The target was the transcriptional regulator MraZ from Leuconostoc citreum.

Target sequence: MFMGEYSHTLDVKGRLIIPAKFRNQLGEKFIVTRWMEHALRAMPMPVWEKLEQQLNQLPLGKKEARQFKRFVMAGAMEAEIDKQGRIIIPSNLKTYAGLAKNVIVTGSGDSFEIWSDENWQSYTAETAENFDDIAEGLVDFDF

Starting minibinder sequence: SMLEMVAAALDPDDPRVQRMREVLDLIEKVPPGEAKTFFQNRLFDLMMEIAGGEIEGLDERIERLRRAVERVLAQ

Folding the sequences together gives this model.
């Protein structure tokens, strides 16, 4: 279960520290790809394998299904955490997410997301007052 | 958007897909923020379960998500 919001920095070589609380949940290798709102999504291998199976079950005779599968698959990279707790984010994913020096890493349940600080601040200026109570009411929603 | 792309990939005659598109329209009214992102990811999970052939409890889960979105919009 990935929860919480963390502020980290991206260094000049494109390395990003992964929150310590997230590292043990990721396993040795995991997948990062393009996601909603110009974020990246980082998934443990079991989560990625389920998504991949679901993508393959889309009706691929339809253009929209092929386009969506391609969007996710073409952006996907296998990541490995180094001894300092960092991963390397390749330039195509940095460009997609607009990543600069300041980066937000935020839990999303079975996975986590990577945002530029600028996009995150702009997108999440305020949270609805009743959201925490509503989210708790969805806890058994198979998260 | 990703959710519109996924919805377009699913069977438009499936009543569950139709209800999920209604929820998508509601989510689009949620102001940018943590709640909107949370709802978008939950709706994506439901859409992928149809693609994976999972049908157990899906109607109830769609309705629970709709009600949660409506509660946020009521503020």

All structures and changes in binding described here are computed predictions, not measurements.

## Round 1: A9E

A9E was predicted to impair binding relative to the starting design, which remained the working design. In binder helix 1, A9 had rested against target E64 and A65. The glutamate touched target K62 and A65 but brought its negative charge close to E64, and binder L10 lost its backbone hydrogen bond to K62. Charge repulsion was a likely cause.

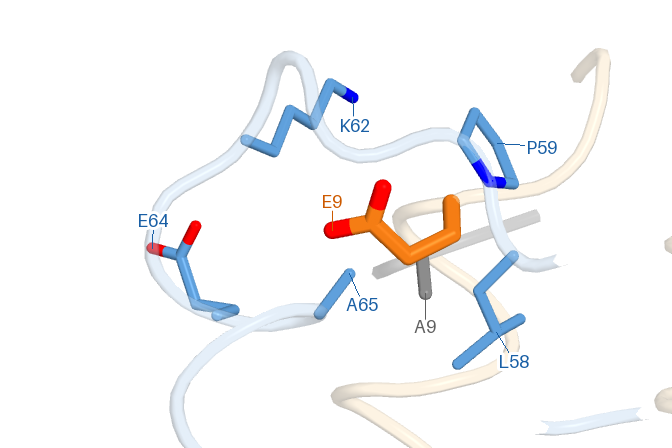
A9E near target K62, E64 and A65, with the old side chain gray, the new one orange and target residues blue. These views use one predicted model apiece and draw its polar contacts as dashes; the text goes by what most predictions agree on, which may be fewer bonds.

## Round 2: F44Y

F44Y gave a poorer predicted binder and was discarded. Either ring at this helix 3 position lay against target W35, M36, L51 and F68, so the contacts alone did not explain the result. The added hydroxyl may have been costly to bury among nonpolar groups without a hydrogen-bond partner.

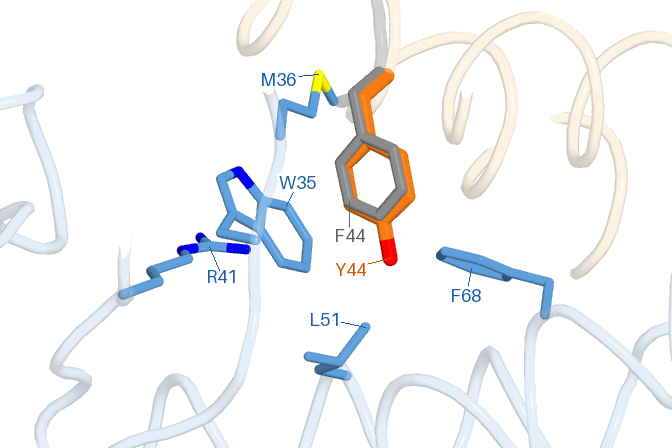
F44Y among target W35, M36, L51 and F68.

## Round 3: K36R

K36R left predicted binding about the same and was not adopted. K36, in binder helix 3, had no stable partner on the target, whereas arginine formed a salt bridge with target E37. Such pairs compete with hydration, which may explain the lack of a net gain.

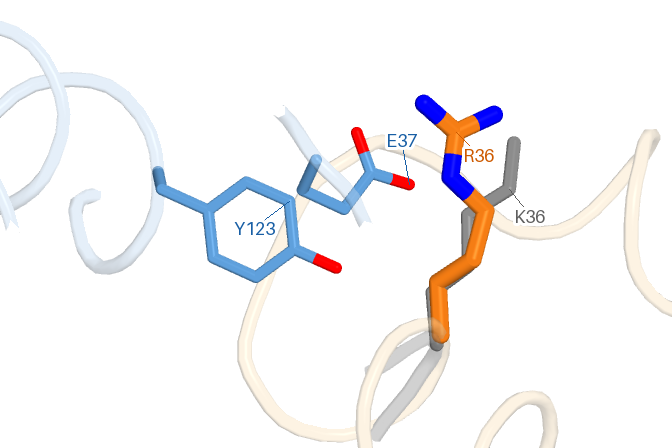
K36R with target E37 and Y123.

## Round 4: L3A+N41H

L3A+N41H was predicted to impair binding severely and was rejected. Binder L3, in helix 1, had touched target M36, while N41, in helix 3, had hydrogen-bonded to target W35, S108 and E113. The variant could not be placed reliably on the target. Histidine may have been unable to reproduce the small amide's bonding geometry, but the shortened side chain at position 3 could also have contributed.

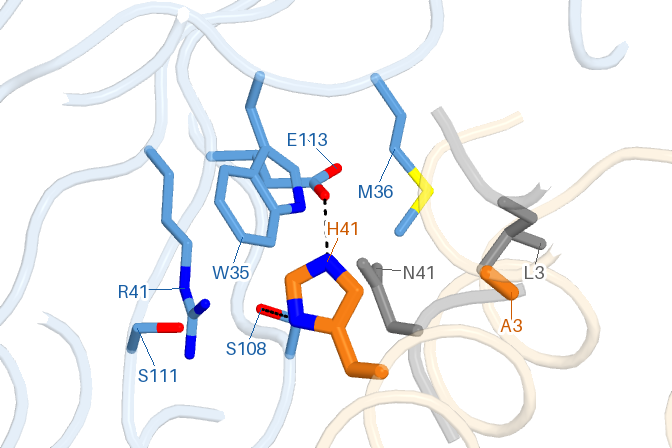
N41H and L3A with target W35, M36, S108 and E113.

## Round 5: F38R+N41Q+F44A

F38R+N41Q+F44A produced a far poorer predicted binder and was also rejected. No dependable complex emerged, so the new contacts were unknown. Along binder helix 3, the edits put a charge where F38 had met target F131, A135 and L138, lengthened the hydrogen-bonding N41, and removed the F44 ring from its hydrophobic site. Any of these could have been damaging.

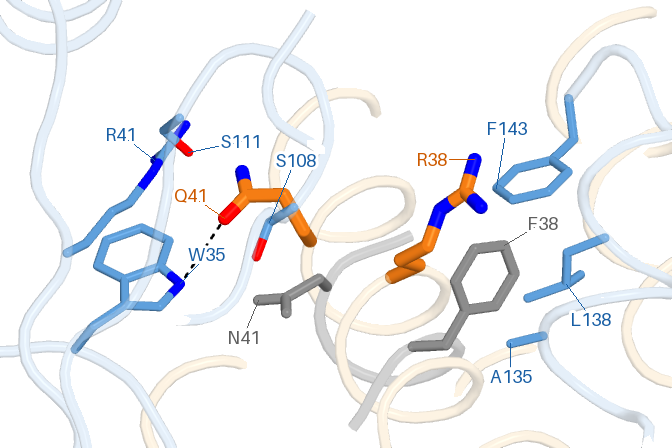
N41Q and F38R with target W35, S108, A135 and L138.

## Round 6: M2I+A51G+R71A

Predicted binding was essentially unchanged by M2I+A51G+R71A, and the working design stood. Binder I2 retained methionine's contacts with target W35, M36, F68 and F71. In helix 4, binder A71 still touched target I134 and kept a backbone hydrogen bond to N130. Binder G51 gave up alanine's contact with target L58 and only grazed Q57. The largely preserved packing probably accounted for the tolerance.

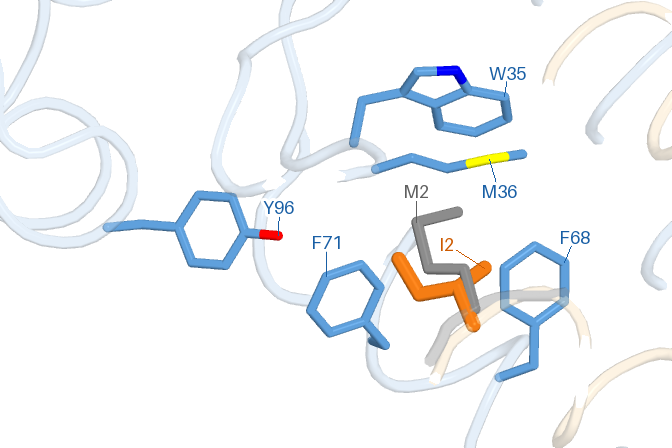
M2I among target W35, M36, F68 and F71.

## Round 7: L3F+Q75N

L3F+Q75N was predicted to impair binding and was dropped. Binder F3 touched target M36, as leucine had. At the binder's C terminus, N75 lost glutamine's hydrogen bonds to the backbone of target E129 and N130, perhaps for lack of reach. Binder A9 also shifted from target E64 and A65 to P59, and binder L10 lost its bond to target K62, so the cause could not be localized.

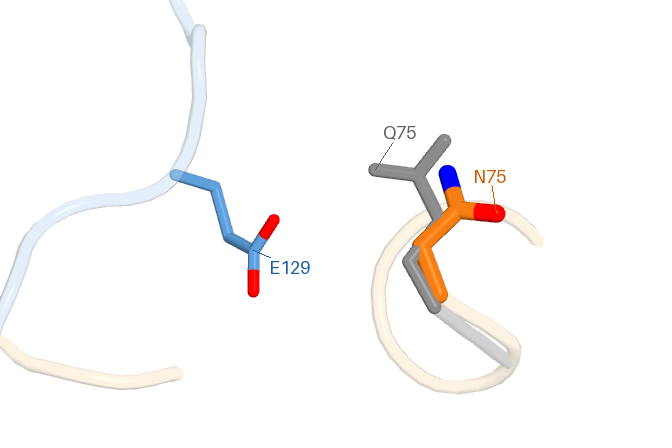
Q75N near target E129, with the old binder superimposed on the new pose.

## Round 8: R61N

R61N made no appreciable difference to predicted binding and was not retained. In binder helix 4, arginine had only brushed target D142. Asparagine hydrogen-bonded to that residue's backbone and lay against target F141 and F143. These additions may have counted for little because they involved a terminal loop, which could be mobile.

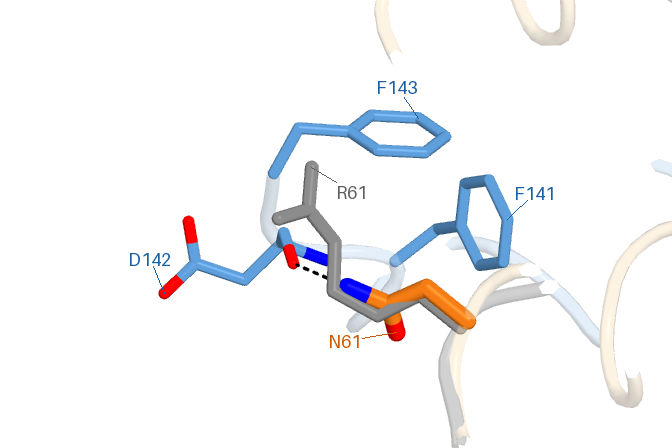
R61N beside target F141, D142 and F143.

## Round 9: M2F+A35I+T37E

M2F+A35I+T37E was predicted to improve binding and became the working design. Binder F2 placed a ring among methionine's former partners, target W35, M36, F68 and F71. In helix 3, binder I35 kept alanine's contact with target F131 and added I134. Binder E37 exchanged threonine's contact with target W115 for packing and a backbone hydrogen bond with Y123, but sat near the like-charged target E113. Fuller hydrophobic packing at positions 2 and 35 plausibly outweighed that repulsion, although no edit was isolated.

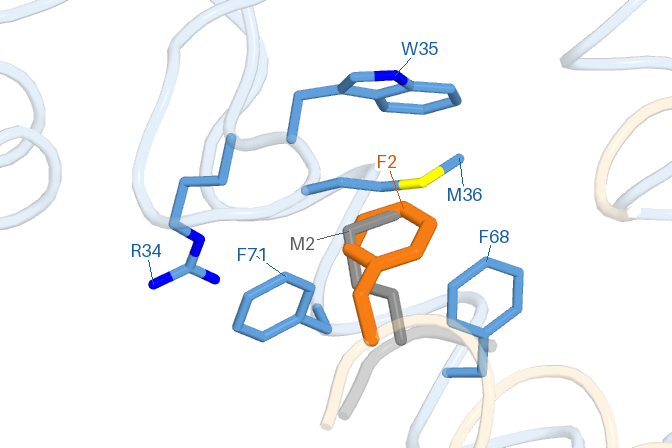
M2F among target W35, M36, F68 and F71.

## Round 10: F2V+R42L+R64V

Against the new working design, F2V+R42L+R64V was a much poorer predicted binder and was discarded. Binder V2 no longer reached target W35. Binder position 42, in helix 3, switched from target F143 to F141, and position 64, in helix 4, lost its hydrogen bond to the target D140 backbone, barely reaching G137 and L138. Underfilling the aromatic site was one possible cause, inseparable here from the loss of the arginines.

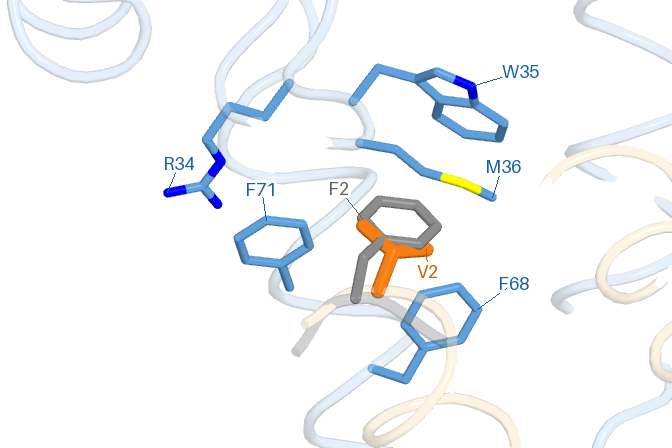
F2V with target W35, M36, F68 and F71.

## Round 11: A51H+R71S

With A51H+R71S, predicted binding stayed level, and neither edit was kept. Binder position 51, in helix 3, traded target L58 for Q57 and P59. Binder R71 had by now only skimmed target G137, and serine found no lasting partner. Together with round 6, this suggested that both positions were peripheral.

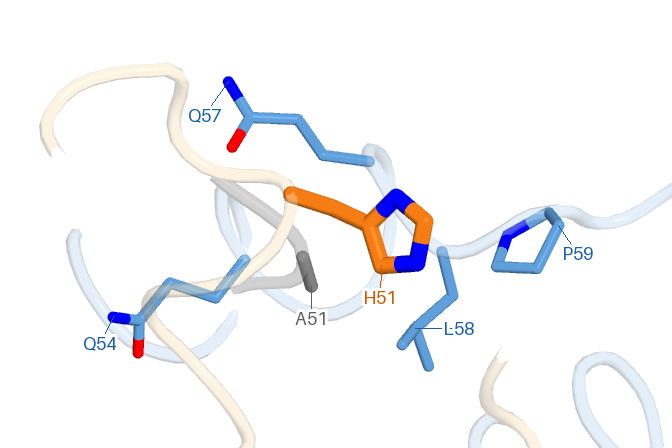
A51H near target Q57, L58 and P59.

## Round 12: E37L+R64N

E37L+R64N yielded a better predicted binder and was carried forward. Leucine at binder position 37 removed the negative charge near target E113 and settled against W115 and Y123, rings well suited to a nonpolar neighbor. Binder N64 hydrogen-bonded to the backbone of target D142 instead of D140 and, along with binder R61 and L65, contacted target F143. Relief of repulsion, closer engagement of the target's tail, or both could explain the gain.

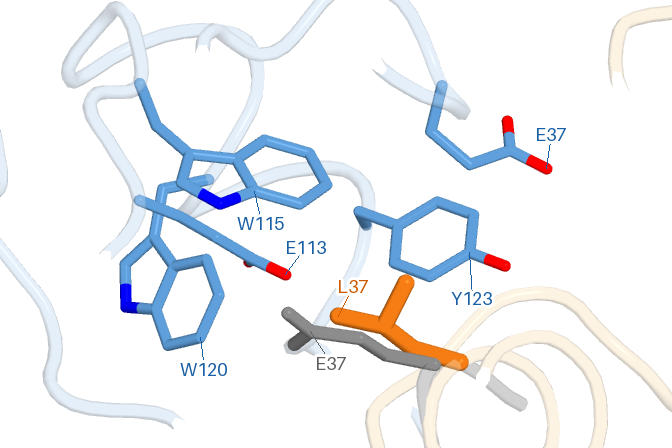
Binder E37L with target E113, W115, W120 and Y123.

## Round 13: F2Q

F2Q was predicted to impair binding greatly and was rejected. Glutamine still touched target F68 and F71 but lost the ring's contacts with W35 and M36. This single edit showed the importance of binder position 2, presumably because a polar amide was a poor match for its hydrophobic surroundings.

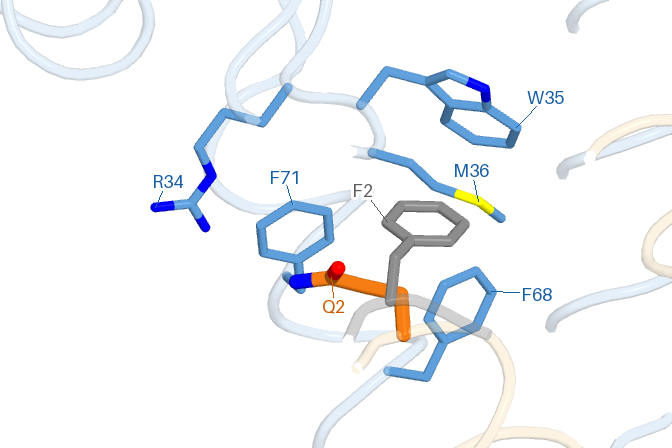
F2Q with target W35, M36, F68 and F71.

## Round 14: P12W+I35L

P12W+I35L had little effect on predicted binding and was set aside. At binder loop position 12, tryptophan made only glancing contact with target K62, like proline before it. Binder L35 preserved isoleucine's packing against target F131 and I134, suggesting that branching mattered little there. Binder F38 lost contact with target L138 without evident net cost.

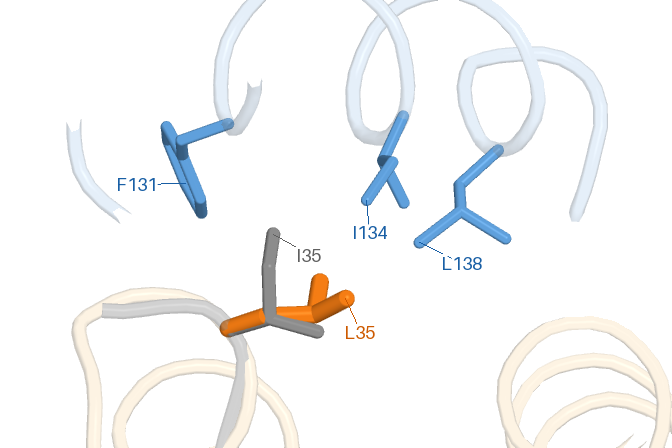
I35L beside target F131, I134 and L138.

## Round 15: E34R

E34R was predicted to improve binding and entered the working design. Near the start of binder helix 3, glutamate had touched target F131 and made a backbone hydrogen bond to T127, but lay close to the acidic target E5. Arginine formed a salt bridge with E5 and rested against target W120, T124 and F131. Nearby, binder L37 exchanged target Y123 for M36 and W120. Unlike K36R, this edit replaced a repulsion with an attraction and added packing, which probably explained its benefit.

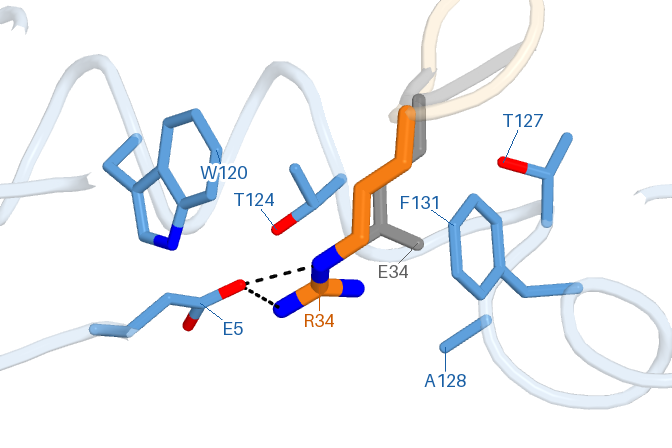
E34R with target E5, W120, T124 and F131.

## Round 16: R34D

R34D made a far poorer predicted binder, so arginine stayed. Aspartate kept contact with target F131 and restored the backbone bond to T127, but lost the E5 salt bridge and the packing against W120 and T124. Binder L37 also reverted to its earlier partners. A short, acidic side chain apparently offered neither the charge nor the reach this site favored.

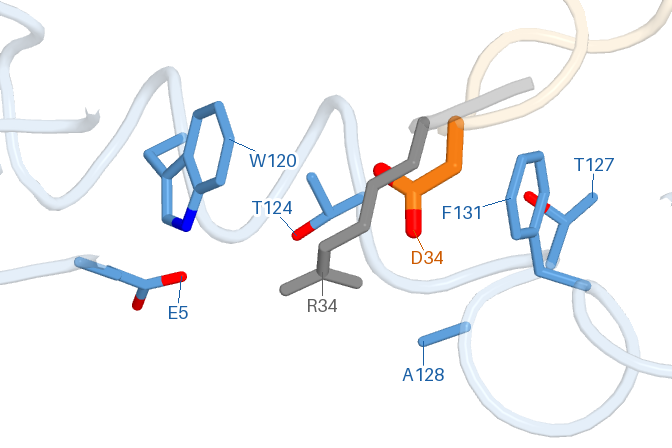
Binder R34D with target E5, W120, T127 and F131.

## Round 17: I35M

I35M was neutral for predicted binding and was not adopted. Methionine kept the contacts with target F131 and I134 and extended to L138, while binder F38 lost L138 and binder N41 lost target M36. Packing seemed to be redistributed rather than increased, consistent with position 35 accepting several similarly sized hydrophobic residues.

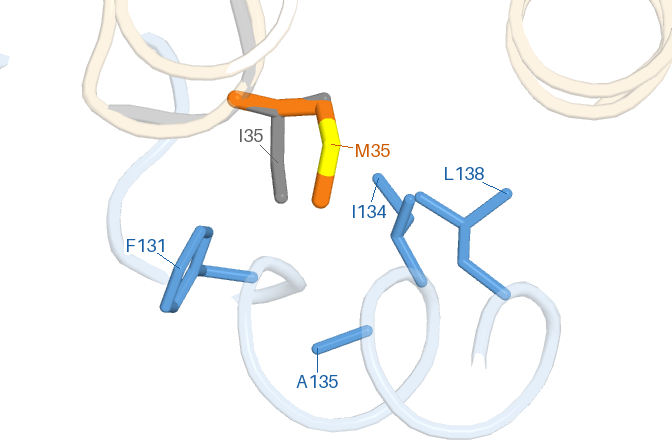
I35M beside target F131, I134 and L138.

## Round 18: P32L+M48W+A68M

P32L+M48W+A68M was predicted to impair binding sharply and was discarded. Binder loop position 32 still touched target Y123 but lost its backbone hydrogen bond to T127. In helix 3, binder W48 added target L51 and L58 to methionine's partners Q54, L55 and F68. In helix 4, binder M68 added target L138 to F141 and F143. However, binder M5 lost target F68, and binder L37 lost target M36 and W120. Extra bulk may have displaced existing packing, or removing proline may have loosened the loop.

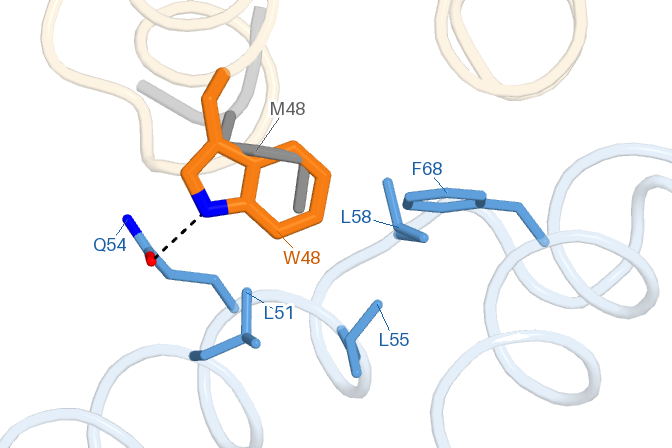
M48W among target L51, Q54, L55, L58 and F68.

## Round 19: F2I+R34K

F2I+R34K resulted in a poorer predicted binder and was not kept. Binder I2 had the same partners as phenylalanine. Binder K34 preserved the salt bridge to target E5 and contacts with W120 and F131, but not T124, and binder N41 lost its hydrogen bond to target E113. Conserving hydrophobicity and charge was evidently insufficient, pointing to side-chain size or shape at one or both positions.

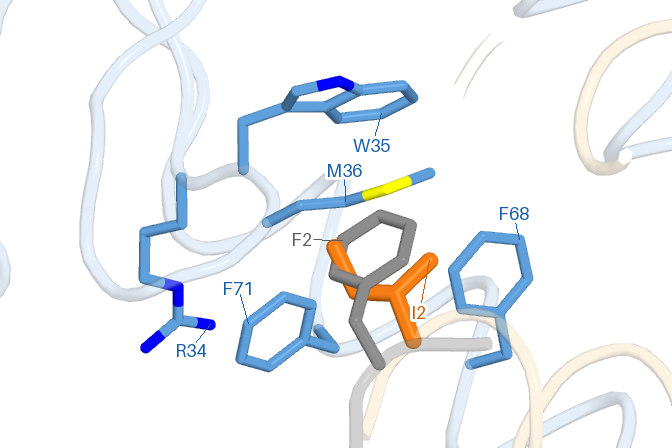
F2I among target W35, M36, F68 and F71.

The best design overall was the working design from round 15. It carried M2F+E34R+A35I+T37L+R64N relative to the start and was a far better predicted binder, with a confidently modelled interface.

Final sequence: SFLEMVAAALDPDDPRVQRMREVLDLIEKVPPGRIKLFFQNRLFDLMMEIAGGEIEGLDERIENLRRAVERVLAQ

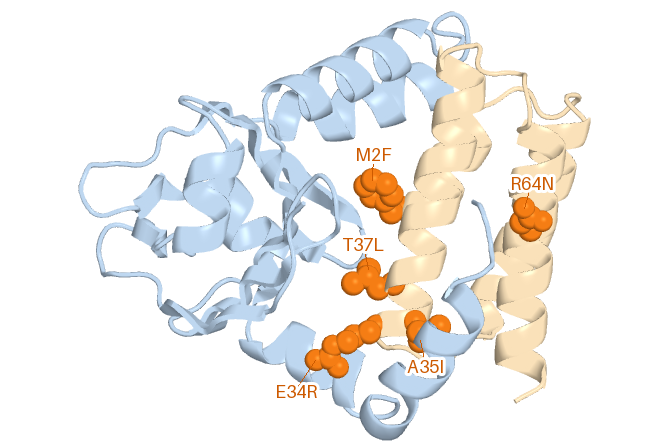
The final complex, with the target pale blue, the binder pale orange and side chains differing from the start as orange spheres.

The predictions favored a binder that covered two hydrophobic regions of MraZ. Around target W35, M36 and F68, they favored phenylalanine at binder positions 2 and 44, supported by M5, V6 and M48. Across target W115, W120, F131, I134 and L138, the best design used leucine at binder position 37, phenylalanine at 38 and isoleucine at 35, where leucine and methionine served about equally.

Among polar contacts, the clearest preference was for arginine at binder position 34, pairing with target E5 while packing against W120. Binder N41, hydrogen-bonded to target W35 and E113, appeared worth preserving, and binder N64 engaged the target's tail, although both were only changed alongside other edits.

The predictions disfavored acidic side chains near target E5 or E64, and possibly E113, as well as glutamine at binder position 2 and a ring hydroxyl at 44. Enlarging several interface residues together also fared badly in round 18, and additional contacts alone did not ensure better predicted binding.